# Swaps in a minibinder against a kinesin light chain

The target is a kinesin light chain from Polyplosphaeria fusca.

Target sequence: MVFSRQGKYEEAEAMHRRSLGGYEKVLGAEHPDTLTSMGNLALSLNRQKRRDEAMELEKRVLSLKKRVFGNEHPETLTAMNSLAYTLRSQNENQEALFLMRTC

Starting binder: SEEDEDEDYRKILTNPMFMRVERLKELSKNIEGGKELIKEAEELAKELIKAKNFEEFKKIFKKLAKVVDKLRAIIYREKYS

Predicted starting complex, target first:
């Protein structure tokens, strides 16, 4: 049996999806811990090169964190950086530079 | 089944919450108000293990999450004040 890096990423994704489901059910979709879980899922999708899916999740996380924490909170700034990284990987450097300047 | 899904959620959420409480304990033990919040968090963590069903688990988990948020707040204020 050959161990693969992709297999580890898919296992991590599955765990993050179960965790997100749990947080959503127990704390609700807009709770800070639920948003953190959603960000972790986005990170796992990025590691699998599924950047469009990760970007959509990260946009939702950022929008919600701006409302929950405000634009200058460390949680919001971290979400901005995650989105900027994803955009840079998609060769959208102008969008990423804009987001980094508003941090 | 719904009951199997709920049991899975209990398992997935419980250990990470305990690890989070332990880490926040270390970060907050010398901060004003920290020891009182830590004691409350530990008592709720013990109740969480004993929850009889998923509805009770959710109630206790929400209470513990609020105490964790308070711990995060005092740590943040101490670090950035």
């Amino acid at each position: 049996m050959v161990f693969s890096r992709q297999g580890k990423y898919e296992e991590a994704e599955a765990m993050h999806r179960r965790s997100l489901g749990g947080y959503e059910k127990v704390l609700g979709a807009e709770h800070p811990d639920t948003l953190t879980s959603m960000g972790n899922l986005a990170l796992s999708l990025n590691r699998q090169k599924r950047r469009d899916e990760a970007m959509e999740l990260e946009k939702r996380v950022l929008s919600l964190k701006k409302r929950v924490f405000g634009n200058e909170h460390p949680e919001t700034l971290t979400a901005m950086n995650s989105l900027a990284y994803t955009l840079r990987s998609q060769n959208e450097n102008q969008e990423a530079l804009f987001l980094m300047r508003t941090c | 089944s719904e009951e199997d899904e709920d049991e899975d959620y209990r398992k997935i959420l419980t250990n990470p919450m305990f690890m989070r409480v332990e880490r926040l304990k270390e970060l907050s033990k010398n901060i004003e108000g920290g020891k009182e919040l830590i004691k409350e968090a530990e008592e709720l963590a013990k109740e969480l293990i004993k929850a009889k069903n998923f509805e009770e688990f959710k109630k206790i988990f929400k209470k513990l999450a609020k105490v964790v948020d308070k711990l995060r707040a005092i740590i943040y204020r101490e670090k950035y004040s």

All structures and binding outcomes here are computed, and none has been checked by experiment.

## Trial 1: D6→Y/Y9→M

In the binder's first helix, D6 forms a salt bridge with target K25, and Y9 lies against target G21, G22 and K25. Predicted binding is much weaker after the swaps. Y6 finds no lasting partner, and M9 only grazes target R18 and G22. Glycines leave a flat patch that probably suits a ring better than a flexible chain.

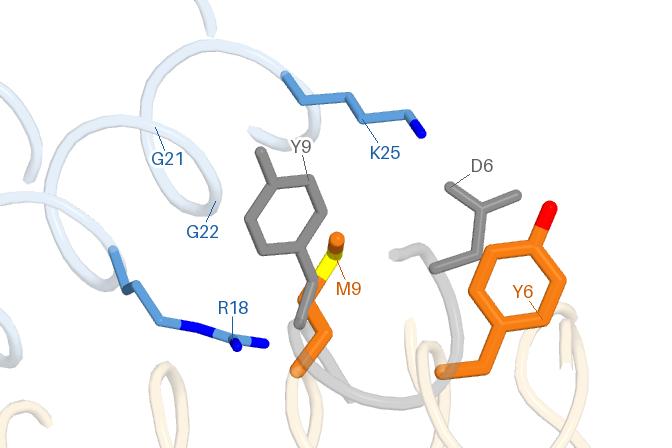
Y9→M and D6→Y near target R18, G21, G22 and K25, with old side chains gray, new ones orange and target residues blue. Each close-up shows one of several predicted models, with close polar atoms joined by dashes; the discussion ignores those that don't recur across predictions.

## Trial 2: D6→Q/K62→I

Binder D6 pairs with target K25, while K62, in the third helix, brushes target V26 and L27. The swaps are predicted to be neutral, so the starting design remains the reference. I62 is just as peripheral, and Q6 gives up the salt bridge. That bridge seems dispensable, which casts suspicion on Y9→M in trial 1.

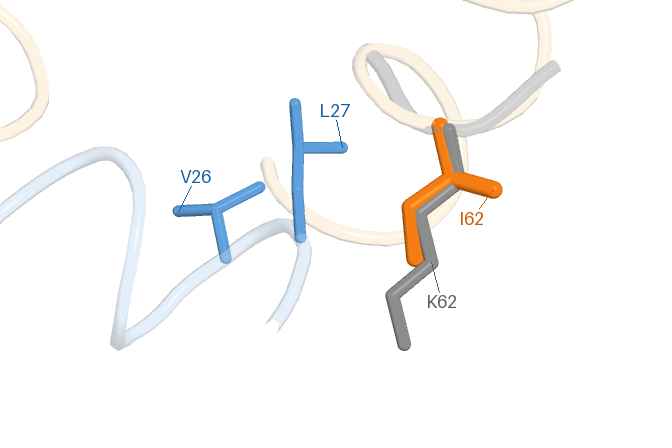
K62→I beside target V26 and L27.

## Trial 3: I12→L/K58→F/D69→R

Binder I12 rests on target R18 and S19, K58 leans on target V26, and D69 skims target H31. This variant underperforms badly in silico. The model cannot place it reliably, so there are no contacts to show which swap is responsible.

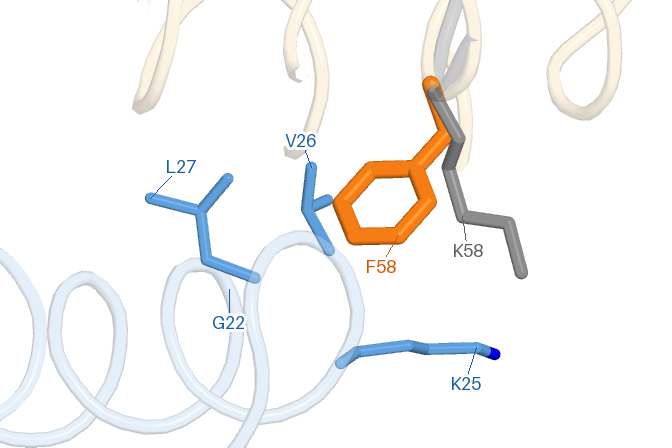
K58→F overlaid on the reference pose, with target G22, K25, V26 and L27.

## Trial 4: L13→E/R20→I/F54→Y

Binder L13 nestles against target G22, Y23 and V26, R20 hydrogen-bonds to target Y23, and F54 covers target K25 and V26. The variant is far less likely to bind, by the model. No dependable complex emerges. Burying a charge in place of L13 is a plausible cause, though the other swaps may contribute.

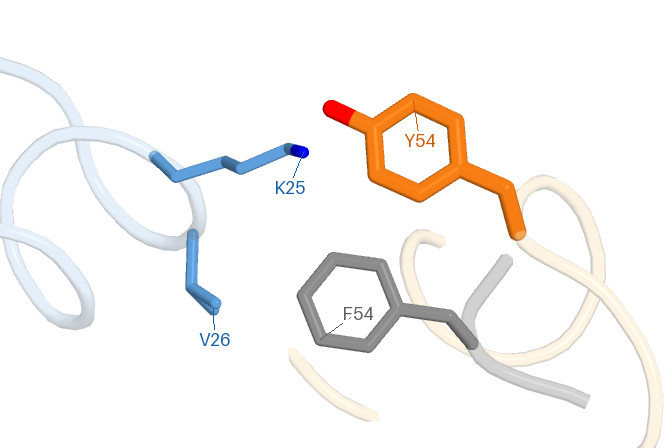
F54→Y overlaid on the reference pose, with target K25 and V26.

## Trial 5: M19→A/A65→G

Binder M19 has no regular contact with the target, and A65 lightly meets target L27 and H31. The pair is predicted to be deleterious. Neither new residue engages the target. Glycine may loosen the third helix, or the shorter A19 may support the fold less well.

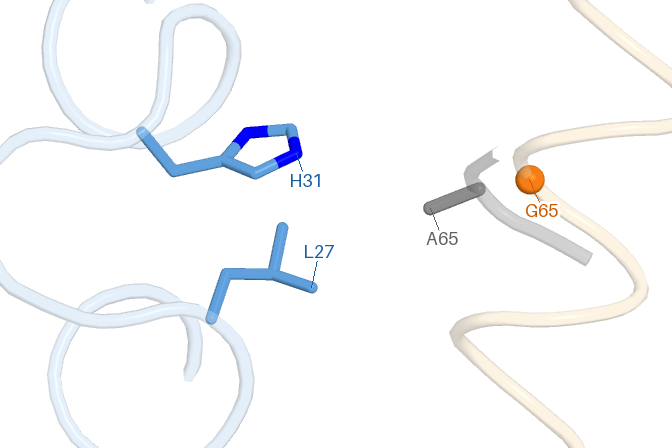
A65→G near target L27 and H31.

## Trial 6: Y9→W/F54→W

Binder Y9 and F54 both reach target K25, with Y9 also over target G21 and G22 and F54 over target V26. Predicted binding falls sharply. W9 loses its hold, W54 keeps only V26, and binder L13 slips off V26. The larger rings may not fit this shallow surface.

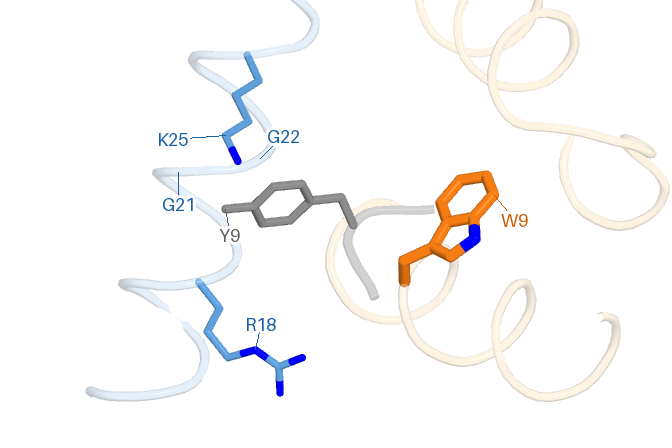
Y9→W near target R18, G21, G22 and K25.

## Trial 7: K58→R/F61→W

Binder K58 lies along target V26, and F61 sits among target Y23, V26 and L27. The result is a large loss in silico. The variant has no trustworthy docked position. Both side chains grow, so crowding around V26 is one possible explanation.

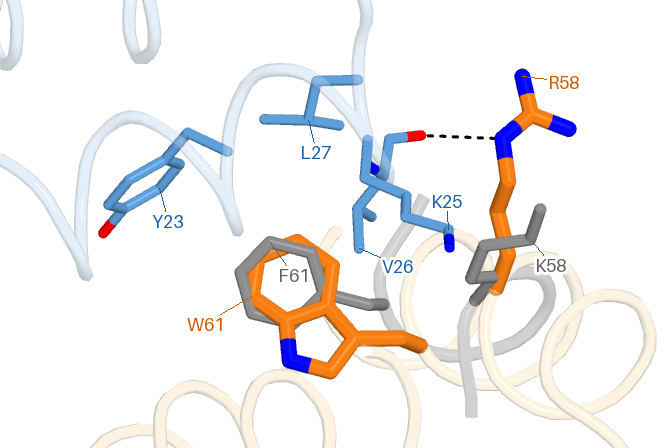
F61→W and K58→R with target Y23, K25, V26 and L27.

## Trial 8: P16→D/Y76→W

Binder P16, in the first helix, makes no consistent target contact, while Y76, late in the third, rests against target P74. The variant outperforms in silico and becomes the reference. D16 hydrogen-bonds to target Y23, and W76 spreads over target H73 and P74. Either the added polar bond or the broader ring could account for the gain.

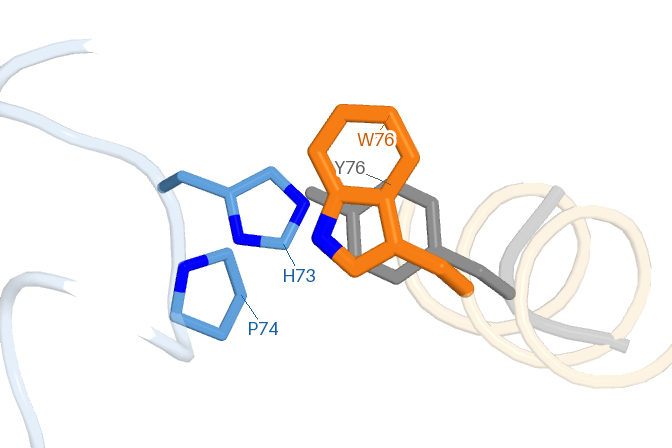
Y76→W against target H73 and P74.

## Trial 9: Y9→I/K58→A

In the new reference, binder Y9 spans target R18, G21, G22 and K25, and K58 meets target V26. Predicted binding is weaker. I9 retains only G22, A58 hardly reaches V26, and binder E2 loses a salt bridge with K25. Both shorter side chains probably leave too much surface uncovered.

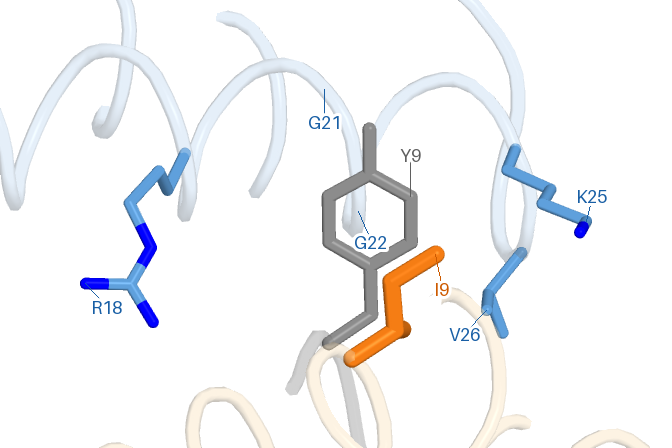
Y9→I with target R18, G21, G22, K25 and V26.

## Trial 10: V68→T/D69→L

In the binder's third helix, V68 has no stable target partner, and D69 sits near the similarly charged target D33. This design is more likely to bind, by the model, and takes over as the reference. L69 settles against target P32, T68 grazes D33, and binder R72 gains a salt bridge with target E75. Trading charge repulsion for a nonpolar contact is the likeliest reason, although the swaps are not tested separately.

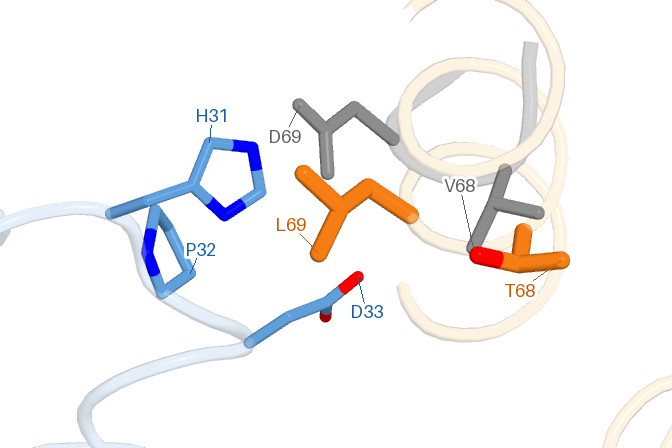
D69→L and V68→T near target H31, P32 and D33.

## Trial 11: L13→A/D16→E/K62→A

Binder L13 contacts target G22, Y23 and V26, D16 bonds to target Y23, and K62 now lies against target L27. The swaps are predicted to be strongly deleterious. A13 and A62 make only faint contacts, E16 bonds instead to target S19, S37 and N40, and binder Y9 loses target G21 and K25. New hydrogen bonds apparently cannot make up for the lost packing.

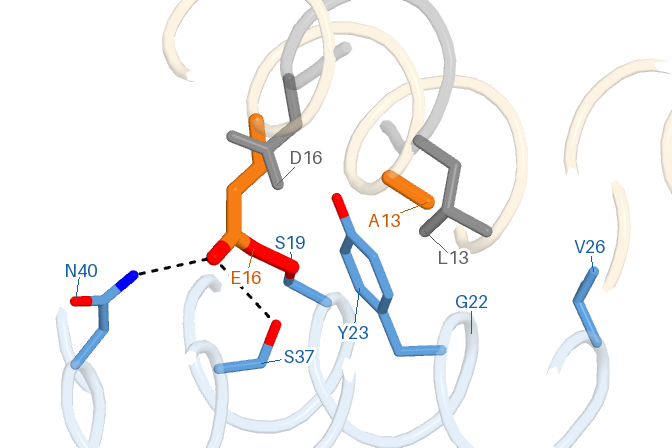
D16→E and L13→A with target S19, G22, Y23, V26, S37 and N40.

## Trial 12: L13→A/A65→L

Binder L13 sits on target G22, Y23 and V26, and A65 now touches target L27. Predicted binding is far weaker. The model finds no convincing arrangement. Alanine probably leaves a cavity at 13, while leucine may be too bulky at 65.

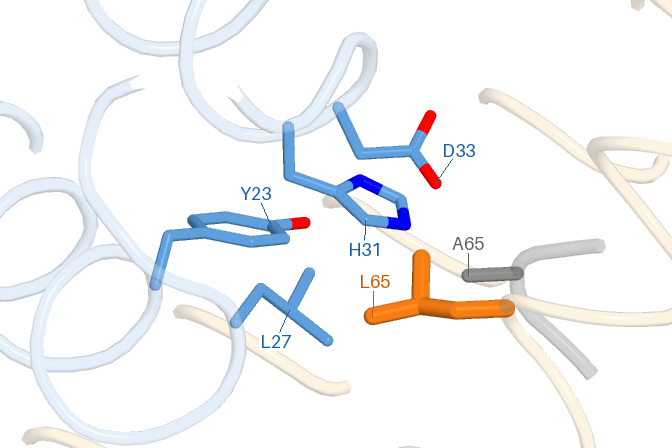
A65→L near target Y23, L27, H31 and D33.

## Trial 13: Y9→I/M19→L/F57→L

Binder Y9 covers target G21, G22 and K25, whereas M19 and F57 stay clear of the target. The variant underperforms in silico. I9 again holds only G22, and binder D16 shifts its hydrogen bond from target Y23 to S19. The repeat points to the missing tyrosine ring, though changes within the fold may also matter.

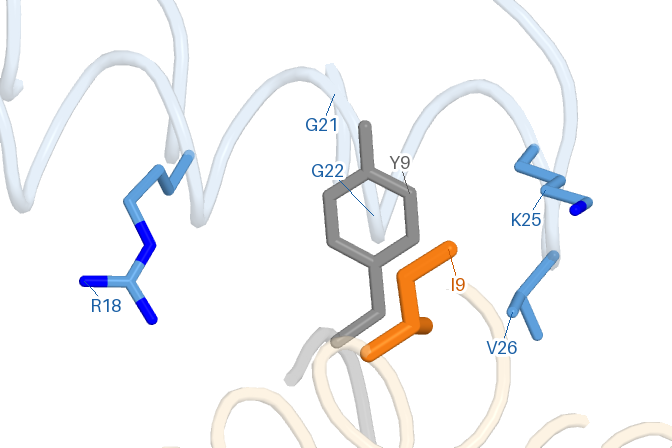
Y9→I beside target R18, G21, G22, K25 and V26.

## Trial 14: I12→M/F61→L/Y80→T

Binder I12 meets target R18 and S19, F61 meets target Y23, V26 and L27, and Y80 meets target P74. Predicted binding is essentially unchanged, and the reference stays. M12 keeps R18, L61 keeps L27, and T80 disengages. The binder shifts, losing salt bridges to target R18 and K25, while its D16 and M17 settle against Y23, which may compensate.

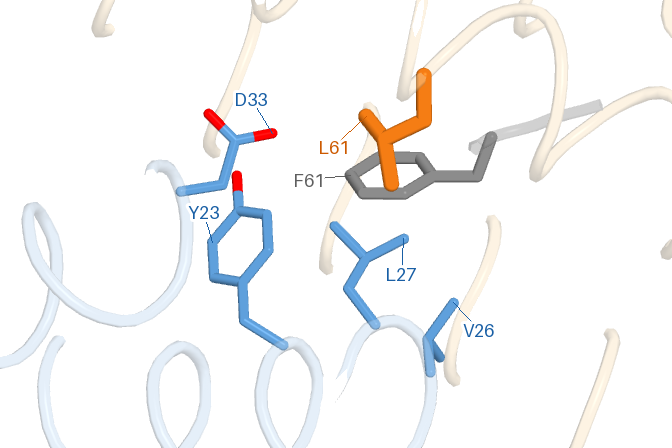
F61→L with target Y23, V26, L27 and D33.

## Trial 15: L13→V/F54→Y

Binder L13 reaches target G22, Y23 and V26, and F54 lies over target K25 and V26. The variant is less likely to bind, by the model. V13 no longer reaches V26, and Y54 loses K25. Even these conservative swaps seem to loosen the fit.

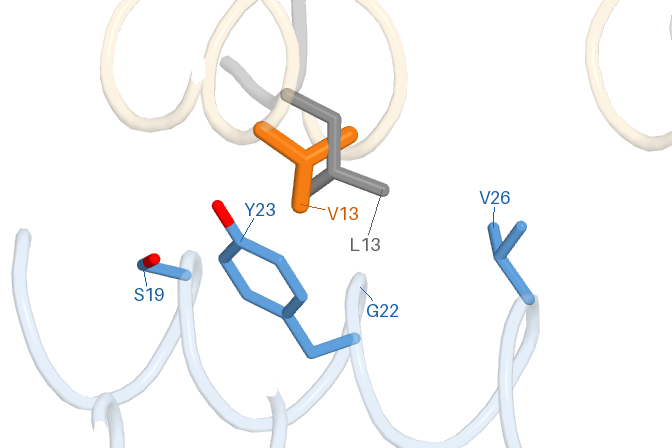
L13→V near target S19, G22, Y23 and V26.

## Trial 16: M17→Q/F61→L/A65→S

Binder M17 has no persistent target contact, F61 touches target Y23, V26 and L27, and A65 touches target L27. The set is predicted to be beneficial and is carried forward as the reference. Q17 hydrogen-bonds to target Y23 and D33, S65 also bonds to D33, and L61 keeps L27. Since F61→L was part of a neutral set in trial 14, the new polar partners for D33 are the more plausible source of the gain.

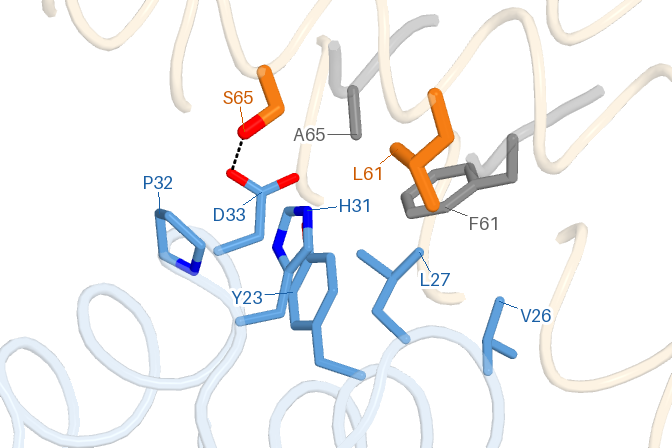
F61→L and A65→S with target Y23, V26, L27, H31, P32 and D33.

## Trial 17: I12→T/G33→E/G34→A

Binder I12 lies against target R18 and S19. Binder G33, in a loop, and G34, in the second helix, are off the interface. The variant falls far behind in silico. Its placement on the target is unresolved. The glycines may permit a turn that the fold needs, and threonine makes position 12 more polar.

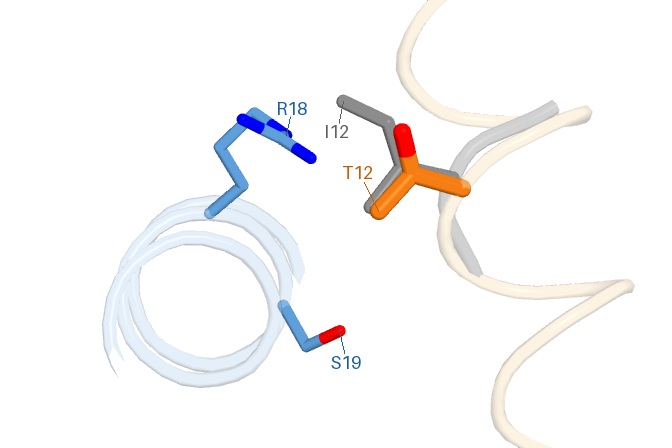
I12→T beside target R18 and S19.

## Trial 18: N30→E/K58→A/L71→I

Binder K58 rests on target V26, while N30, in a loop, and L71, in the third helix, make no sustained target contact. Predicted binding weakens. A58 only skims V26, E30 and I71 remain unengaged, and binder Y80 loses a hydrogen bond to target N81. As in trial 9, the lysine's long hydrocarbon stem is probably missed.

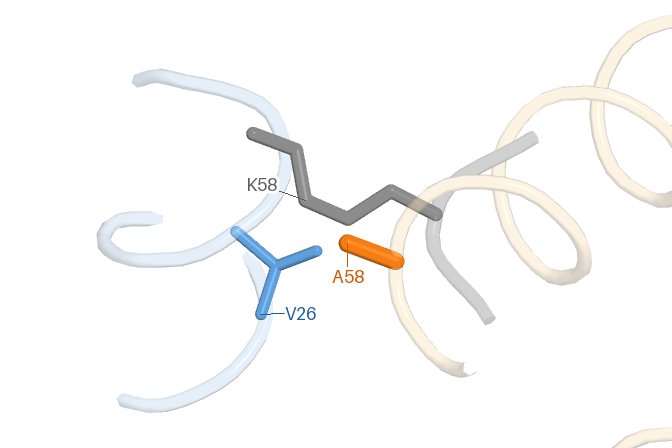
K58→A beside target V26.

## Trial 19: I12→T/K58→A

Binder I12 contacts target R18 and S19, and K58 contacts target V26. Together the swaps are predicted to be deleterious. T12 keeps both partners, but A58 and binder L13 pull back from V26, and binder L69 loses target F69 and E75. Poorer coverage of V26 is a likely cause. The milder loss here suggests that the glycine swaps added to the damage in trial 17.

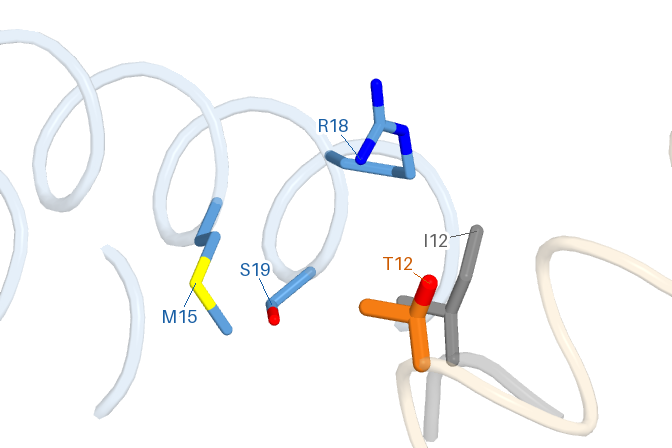
I12→T with target M15, R18 and S19.

## The final design

The best design overall comes from trial 16 and carries P16→D/M17→Q/F61→L/A65→S/V68→T/D69→L/Y76→W. Its interface is modelled with confidence, and its predicted binding is much stronger than that of the starting design.

Final binder: SEEDEDEDYRKILTNDQFMRVERLKELSKNIEGGKELIKEAEELAKELIKAKNFEEFKKILKKLSKVTLKLRAIIWREKYS

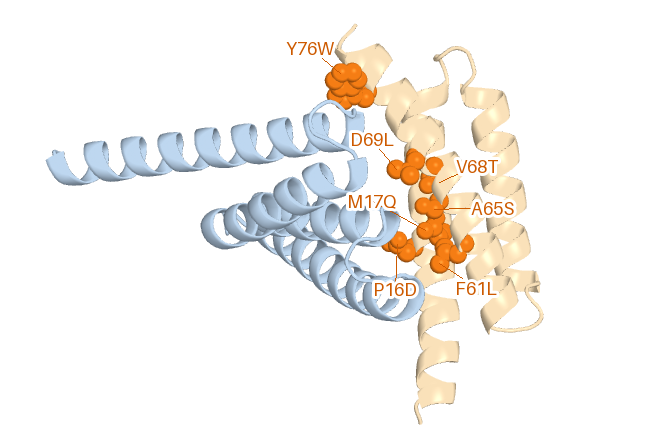
The whole final complex, with the target pale blue, the binder pale orange and side chains that differ from the start as orange spheres.

## What this target wants

The predictions favor close nonpolar coverage of the target helix from R18 to L27. On the binder, that means tyrosine at 9 over the target's glycines, leucine at 13, phenylalanine at 54 and a long lysine stem at 58. Isoleucine serves at 12, with methionine tolerated in one combination, and either leucine or phenylalanine fits at 61.

Around target Y23 and D33, the model favors hydrogen-bonding partners: binder D16, Q17 and a small S65, alongside the salt bridge from R20 to D33. Farther along, it favors binder L69 against target P32, F69 and E75, R72 paired with target E75, and a broad W76 on target P74 and L77. The salt bridge from binder D6 appears optional.

The predictions argue against shrinking or charging binder position 13, shortening 58, replacing Y9, putting tryptophan at 54 or 61, glycine or leucine at 65, and an acid at 69 near target D33. Every swap was tried in combination, so these preferences are inferences, best supported where a pattern recurs.